# Side-Chain Preferences of a Minibinder Against a RidA Family Protein

The target is a RidA family protein from Actinomycetes.

Target sequence: MSTAPVLTNPEALGTPLGPYSHVSRAGDTVYVAGQVGVAPDGELAGEDVMAQTRQAFANIRMALESEGMGLENIARLTTYLVDADDIAPFYEVRAQIFPELFPNGKYPPNTLLVIERLVKPEFRIEIDAIGYAG

Starting minibinder sequence: MSLLESAIEAARKKGYDIKAEDYEEVVVKKSDKYSFYKFKLKKGAKRSKPNPKKPPSFLLDFEHEGKKYFALPPYKAKDGTEYLLVYKTN

This is the structural model for those sequences.
């Protein structure tokens, strides 16, 4: 018999934009709802994909830390862009941050997609994450 | 040393040309498990940018008064205002 996952909304992530939870804990696995470039005060972190990417990863960090994990516990990322011209600046930010996030050079699986749009037109990126600590 | 001064020192080690005297605290949000601080670049102060010969750090991890924090690199909002964000977790 399994128990239902524990659903939470860490205050660091602010109020969800709709009827969902930011964090779902099922045993050793944490599912983080897709994070956009919005800071805890509700404000967008710049108009460009690079600023929004950094903020999205800060949000994922705070989500994982709320469950006793860190960015080193990321088992999978899924990345959604809305403009193919943002792929190159996203790669630039990734090259700037991934050596610090994953210092042993072992990077989690990722899917990168360019989609028609995110829920608001000013959002340039959304990243979801699955964390594992078993 | 203030929290802002500690965050600025960490940013300078990563090549950002910024000064604590140029920023002011505009938002503080606290809970049992985290704190969030937002610092605004004062009107008329110079825009920060990373040194192009030192790769910028994503997370500016630092300690202040025995506690661990991280900061994001300064960013520019839609209206041109520049912000530095600092987080503490428990």
């Amino acid at each position: 018999m399994s128990t239902a996952p524990v659903l939470t909304n860490p205050e660091a992530l602010g109020t969800p934009l709709g009827p969902y939870s930011h964090v779902s804990r099922a045993g050793d696995t944490v599912y983080v709802a897709g994070q956009v470039g919005v800071a805890p005060d509700g404000e967008l972190a710049g108009e460009d994909v690079m600023a929004q990417t950094r903020q999205a990863f800060a949000n994922i960090r705070m989500a994982l830390e709320s469950e006793g994990m860190g960015l080193e516990n990321i088992a999978r990322l899924t990345t959604y862009l809305v403009d193919a011209d943002d792929i190159a600046p996203f790669y630039e930010v990734r090259a700037q941050i991934f050596p610090e996030l994953f210092p042993n050079g072992k990077y989690p699986p990722n899917t990168l997609l360019v989609i028609e749009r995110l829920v608001k037109p000013e959002f340039r990126i959304e990243i979801d994450a699955i964390g594992y600590a078993g | 040393m203030s929290l802002l001064e500690s965050a600025i020192e960490a940013a300078r080690k990563k090549g950002y040309d910024i000064k604590a005297e140029d920023y002011e605290e505009v938002v503080v949000k606290k809970s049992d498990k985290y704190s969030f601080y937002k610092f605004k670049l004062k009107k008329g102060a110079k825009r920060s940018k990373p040194n192009p010969k030192k790769p910028p750090s994503f997370l500016l991890d630092f300690e202040h008064e025995g506690k661990k924090y991280f900061a994001l690199p300064p960013y520019k909002a839609k209206d041109g205002t520049e912000y530095l964000l600092v987080y503490k977790t428990n």

All structures and binding effects described here are computational predictions, and none rests on experimental measurement.

## The binder's strands

Given D32K+Y75R in the starting binder, the model expects greatly diminished binding. Binder Y75, on strand 5, originally lies against target loop residues A45 and G46, whereas binder D32 sits in a loop without a stable partner. The mutant cannot be placed reliably on the target. A flat ring plausibly covers this small-residue surface better than a flexible, charged arginine, although the charge reversal at position 32 may also contribute.

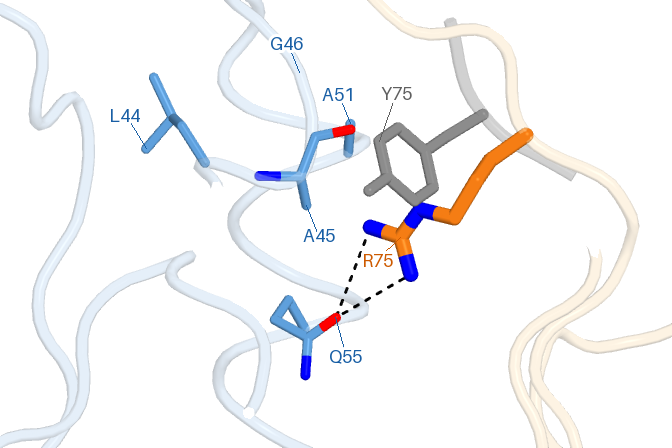
Binder Y75R near target A45, G46 and A51, with the old side chain in gray, the new one in orange and target residues in blue. The close-ups each come from a single predicted structure, whose polar contacts are dashed; the text follows the consensus of the predictions, so the two can differ.

The next design, L85F+T89D, seems to hurt predicted binding severely. Both mutations lie on strand 6, where binder T89 hydrogen-bonds to target E65 and binder L85 only grazes target A39 and Q55. No dependable complex emerges. Aspartate would bring a negative charge toward the glutamate, and phenylalanine may crowd its site, but the two effects cannot be separated.

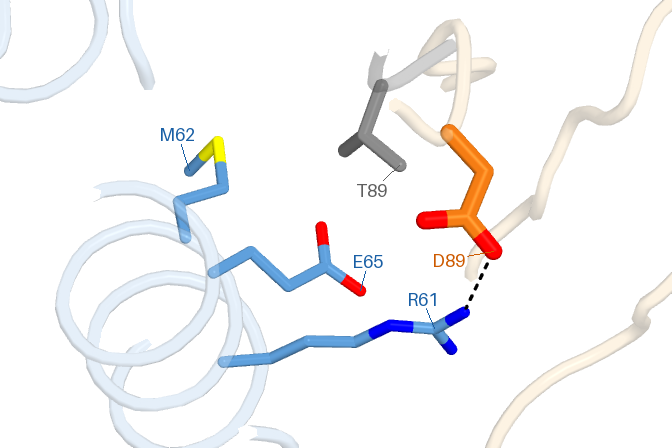
Binder T89D beside target R61, M62 and E65.

When the binder receives V27I+L72I, the computed outcome is a steep decline. Binder L72, on strand 4, rests on target helix residues Q55 and A58, while binder V27, on strand 1, just reaches target D41. Both mutations are conservative, yet the binding mode becomes uncertain. The original contacts do not explain so large an effect.

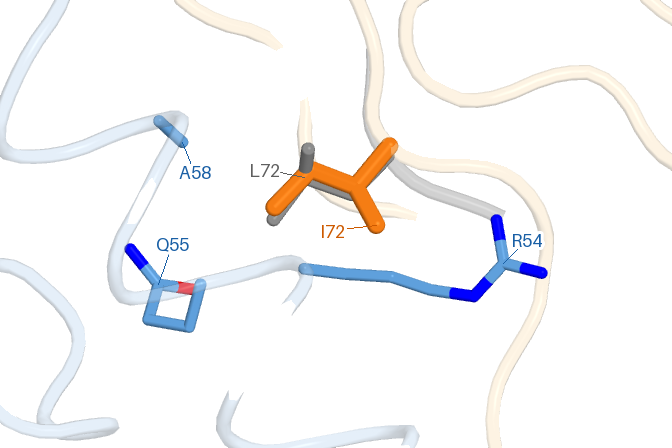
Binder L72I with target R54, Q55 and A58.

With F70L+Y75T, binding is expected to be much weaker. In the starting design, binder F70 on strand 4 spans target A58, R61 and M62, and binder Y75 covers target A45 and G46. The mutant has no well-defined position on the target. Replacing both rings with smaller side chains probably sacrifices packing, though neither mutation is tested alone.

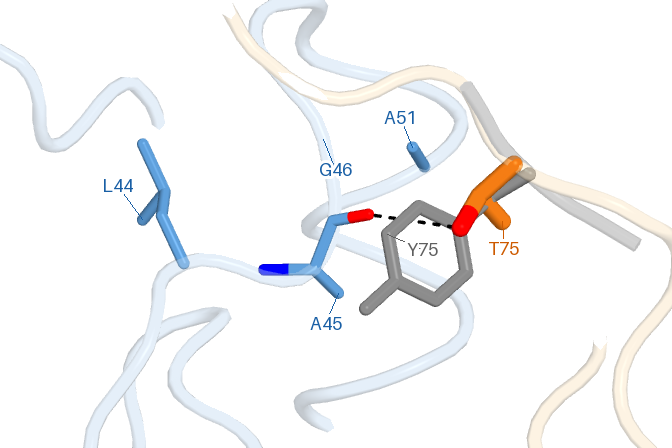
Binder Y75T near target L44, A45, G46 and A51.

S57H+F70E appears to harm modelled binding considerably. The mutations remove binder loop residue S57, which hydrogen-bonds to target E100, and the binder ring over target A58, R61 and M62. No trustworthy arrangement is found. Glutamate could in principle pair with the target arginine, but it is likely a poor match for the neighbouring alanine and methionine.

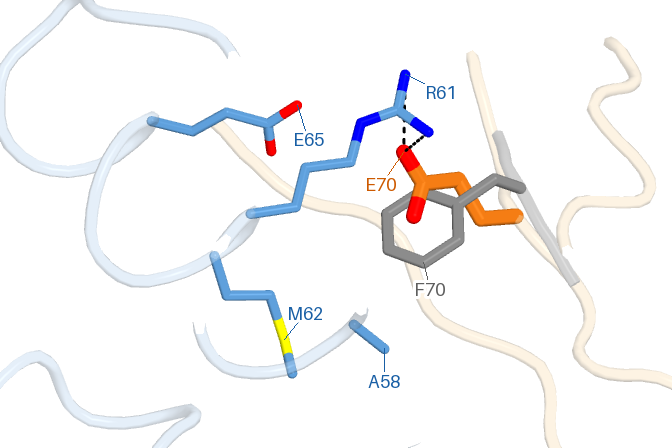
Binder F70E with target A58, R61, M62 and E65.

## Contacts along the target loop

The binder is changed by F36V+T89N, and the predicted result is a large loss of binding. Binder F36, on strand 2, lies against target P40 and D41, and binder T89 bonds to target E65. The new contacts cannot be assigned with confidence. Aromatic rings often stack well on proline, which valine cannot imitate, and asparagine may not reproduce the geometry of the threonine hydroxyl.

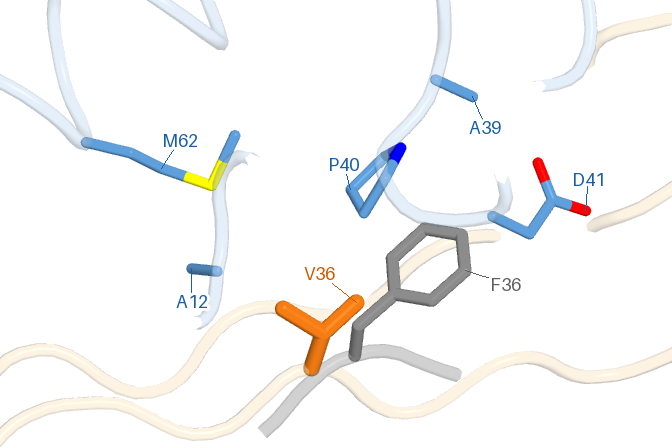
Binder F36V near target A39, P40 and D41.

Given K38E+Y75G, the model anticipates far poorer binding. Binder K38, on strand 2, forms a salt bridge with target D41, so glutamate would turn an attraction into a likely repulsion. Glycine at binder position 75 leaves no side chain to cover target A45 and G46 and may loosen its strand. Either could explain why the mutant finds no convincing orientation.

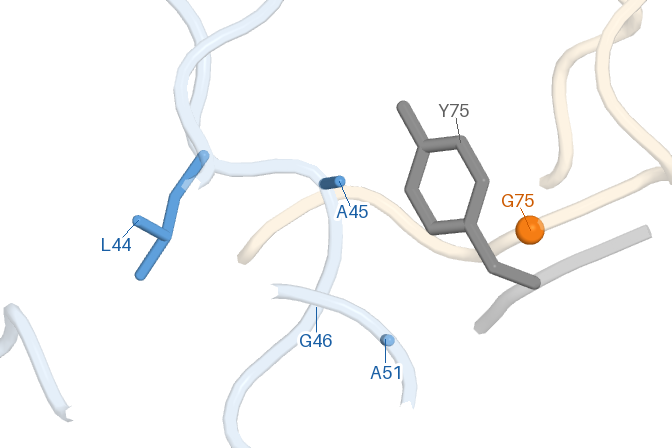
Binder Y75G beside target L44, A45 and G46.

F58M+K78L looks strongly detrimental to predicted binding. Both positions lie in binder loops: F58 nestles among target R54, F57, I97 and L101, and K78 leans on target E47. The modelled complex is too uncertain to show what replaces these contacts. Methionine may fill the largely hydrophobic site less firmly than a ring, while leucine removes a positive charge beside an acid. The starting sequence remains the working design.

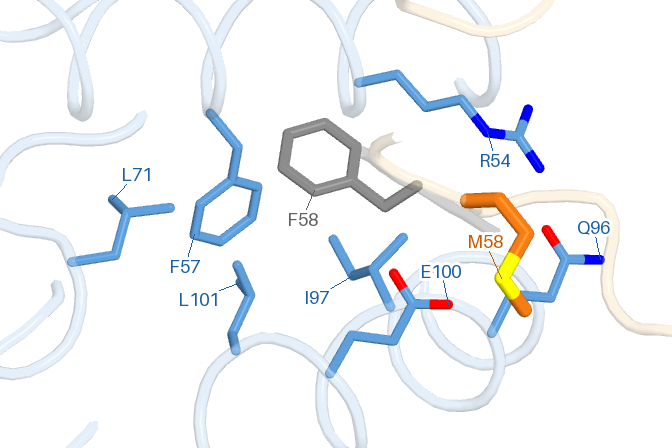
Binder F58M, laid onto the earlier design's pose, among target R54, F57, I97 and L101.

## Around target E11 and A12

Introducing S31T+L85T brings an improvement in predicted binding. On strand 1, binder S31 only brushes target E11, whereas T31 packs against it. Binder T85 gives up the marginal contacts of leucine with target A39 and Q55. Elsewhere, binder K29 gains a hydrogen bond to the backbone of target P40, and binder F58 loses touch with target L101. Threonine favors strands, so the pair may steady the binding face, but neither mutation can claim the gain alone. Both enter the working design.

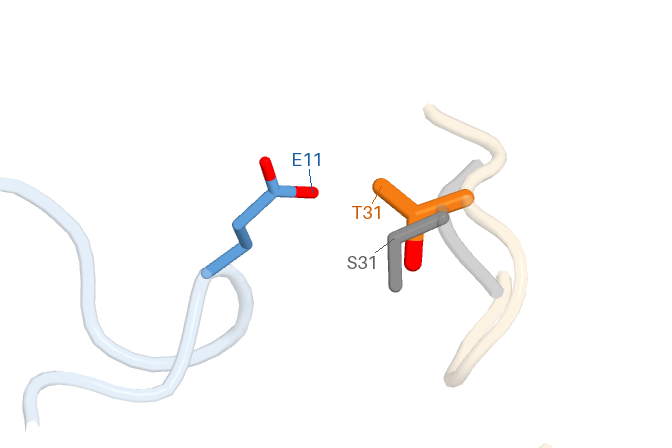
Binder S31T next to target E11.

With Y34Q+Y75M added, the expected binding is greatly reduced. Binder Y34, on strand 2, rests on target A12, but Q34 has no lasting partner. Binder M75 contacts target A51 and R54 in place of A45 and G46, and binder K29 loses its bond to target P40. Hydrogen bonds do appear from binder T31 to target E11 and from the binder L59 backbone to target E100, and binder F58 regains target L101. These gains apparently fail to offset the losses, and the working design stands.

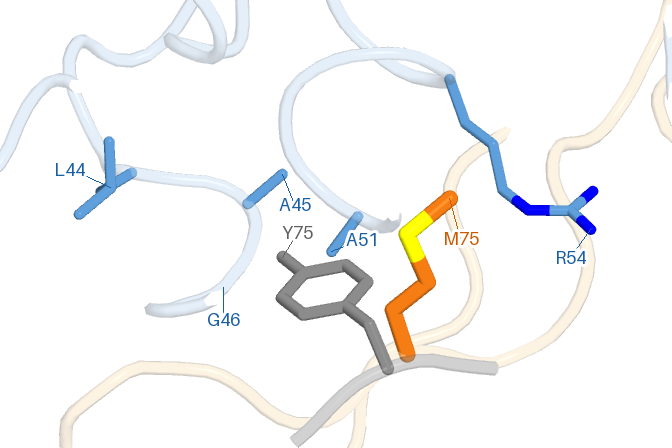
Binder Y75M with target A45, G46, A51 and R54.

T31D+Y87I seems to damage computed binding badly. Binder Y87, on strand 6, both packs against target P40 and M62 and hydrogen-bonds to target Q55. Isoleucine has neither its reach nor its hydroxyl, and aspartate at binder position 31 would face the like charge of target E11. Both explanations are inferences, since the mutant has no reliable placement.

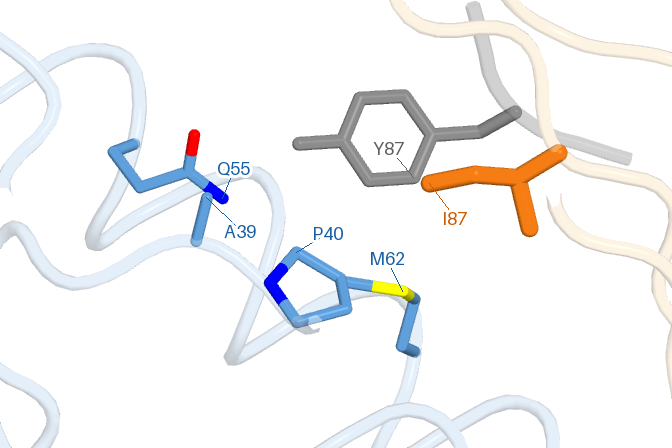
Binder Y87I among target A39, P40, Q55 and M62.

## The periphery of the interface

The working design is altered by S48V+P55A, and predicted binding improves. Both positions are in binder loop segments. Residue 48 makes no persistent target contact before or after, while binder A55 lightly touches target Q96 and neighbouring binder P56 ceases to pack there. The contacts do not account for the gain, although removing a proline may let the loop settle differently. Both mutations are carried forward with S31T+L85T.

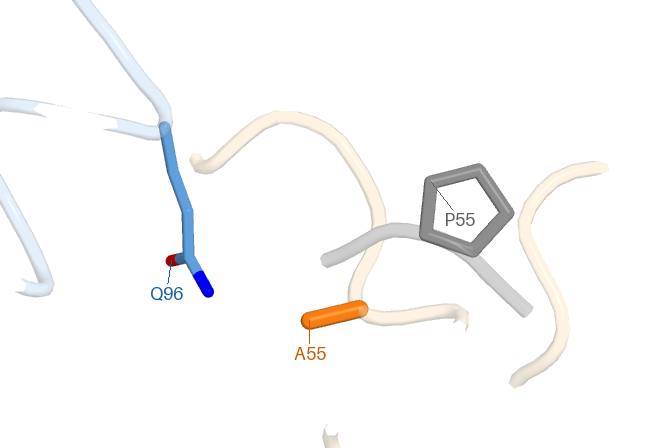
Binder P55A near target Q96.

Given R12K+E63K, the model expects weaker binding than for the updated working design. Neither binder position 12, on helix 1, nor position 63, on strand 3, holds a stable target contact in either form. The only interface change is added packing of binder L59 against target R61, which leaves the decline unexplained. The pair is not retained.

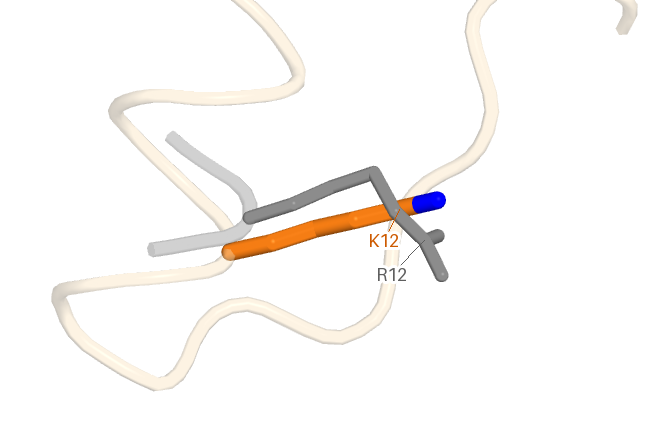
Binder R12K, with no target residue close enough to be drawn.

## Against the target helices

K38R+F58L appears to weaken predicted binding sharply. Binder R38 keeps the salt bridge to target D41 and also reaches target E43. In the working design, binder F58 now contacts target R54, V93, Q96 and I97; leucine retains R54 and I97 but exchanges the others for target F57. Target A58 meanwhile loses binder L72 and gains binder L59 and Y87. The surviving salt bridge makes the missing ring a plausible cause, though the arginine cannot be excluded.

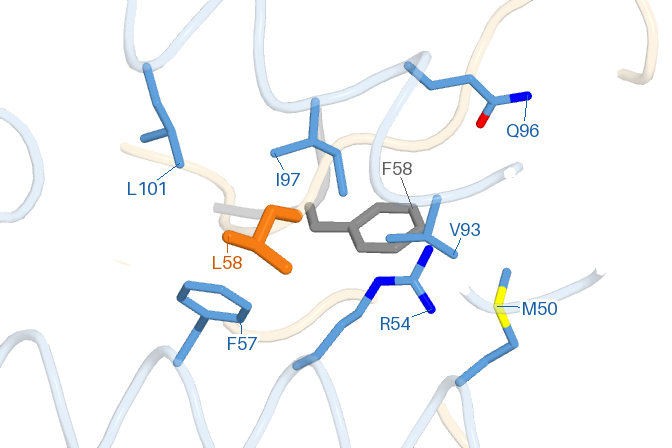
Binder F58L among target R54, F57, V93, Q96 and I97.

When P52N+L72I is introduced, the modelled outcome is a decline. Binder loop position 52 has no regular target partner in either form, and binder I72 keeps target Q55 and A58 while adding R54. The contacts therefore offer no clear cause. The loss is milder than with V27I+L72I, but both results are compatible with a preference for the shape of leucine over that of isoleucine, which branches nearer the backbone.

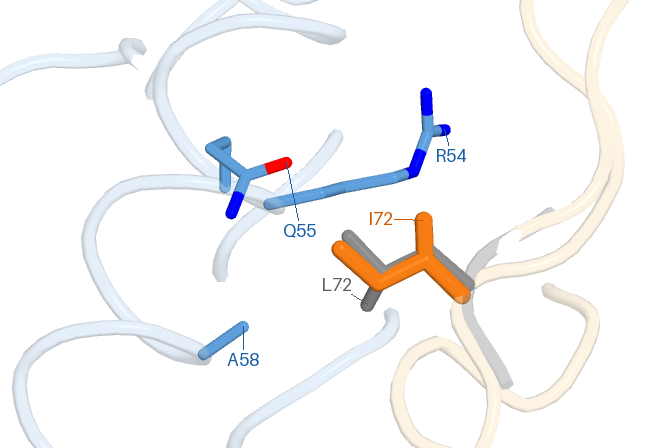
Binder L72I alongside target R54, Q55 and A58.

For F58Q+F70W, the expectation is much diminished binding. Binder Q58 hydrogen-bonds to target R54 and still packs against R54 and I97, but loses target V93 and Q96. Binder W70 covers target R61 and M62, where phenylalanine covers A58 and R61. A new salt bridge from binder K14 to target E100, and packing of binder L59 on target L101, do not compensate. Glutamine may be too polar for its site, or tryptophan too large for the helix surface.

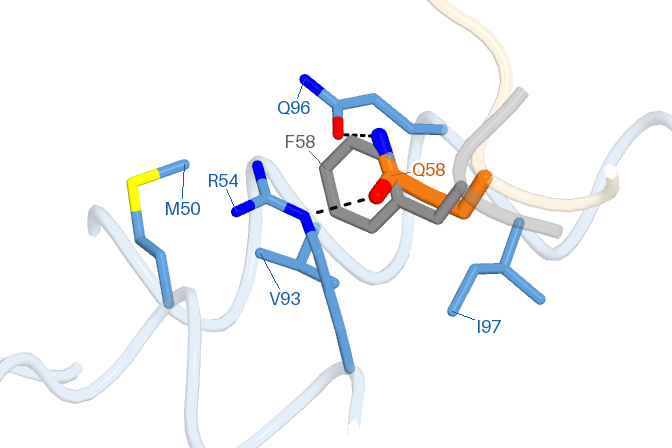
Binder F58Q with target R54, V93, Q96 and I97.

## Aromatic residues facing the target loop

Y75F+Y87N seems to hurt predicted binding. Binder F75 no longer rests on target A45 and G46 and only skims target A51. Binder N87 retains faint contact with target P40 and M62 and lacks the hydrogen bond to target Q55. The hydroxyl of Y75 may help position its ring, and asparagine is probably too short to replace Y87, but their shares of the decline are unknown.

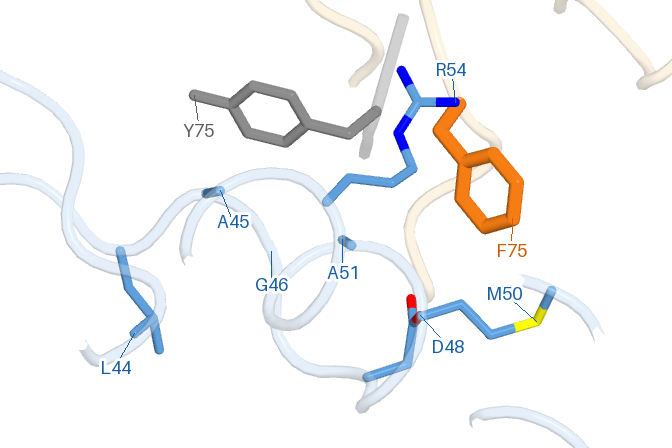
Binder Y75F near target A45, G46 and A51.

The binder receives F36H+Y75L, and the computed result is a large decline. In the working design, binder F36 covers target A39, P40 and D41, while binder Y75 covers target A45 and G46. The mutant yields no credible complex. Histidine is smaller and more polar than phenylalanine, and leucine lacks a flat face, so the hold on this loop may weaken at either site. Neither mutation is kept.

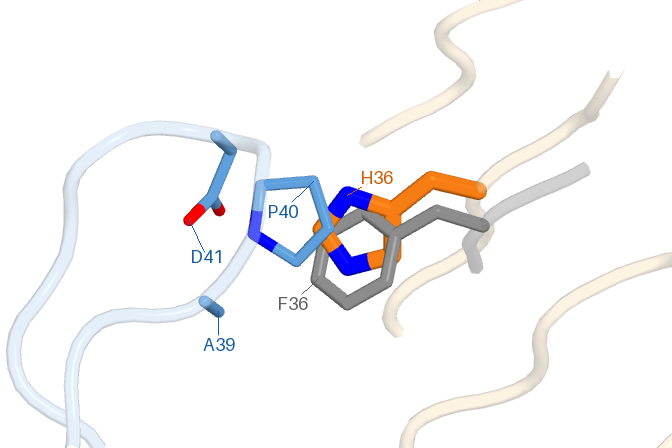
Binder F36H beside target A39, P40 and D41.

## The interface as a whole

The best design overall carries S31T+S48V+P55A+L85T. Its predicted binding is far better than that of the starting design, and its interface is modelled with confidence.

Final minibinder sequence: MSLLESAIEAARKKGYDIKAEDYEEVVVKKTDKYSFYKFKLKKGAKRVKPNPKKAPSFLLDFEHEGKKYFALPPYKAKDGTEYLTVYKTN

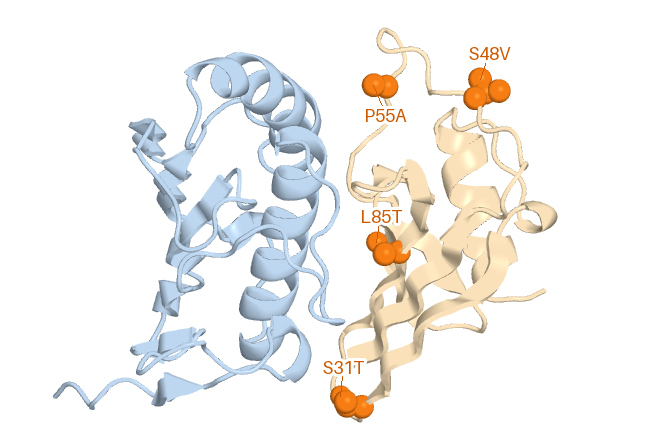
The final complex, with the target in pale blue, the binder in pale orange and side chains that differ from the start as orange spheres.

The predictions favor a binder that presents broad aromatic side chains to the target's loop and helices. Along the loop, binder F36 covers target A39 to D41, binder Y75 covers target A45 and G46, and binder Y87 spans target P40 and M62 while bonding to target Q55. Against the helices, binder F58 meets target R54, V93, Q96 and I97, binder F70 and the aliphatic L72 share target A58, and binder Y34 rests on target E11 and A12.

Around this packing, the favored design supplies complementary polar groups. Binder K38 and D61 form salt bridges with target D41 and R61, respectively, and binder K29 bonds to the backbone of target P40. The small hydroxyl-bearing binder residues T31, S57 and T89 hydrogen-bond to target E11, E100 and E65.

Because every mutation is tested in a pair, preferences at single positions remain inferences. Within that limit, the predictions argue against replacing the interface aromatics, even with other rings, against isoleucine at binder position 72, and against acidic residues facing target E11, D41 or E65. They favor leaving the aromatic contacts intact and making modest changes in the surrounding strands and loops.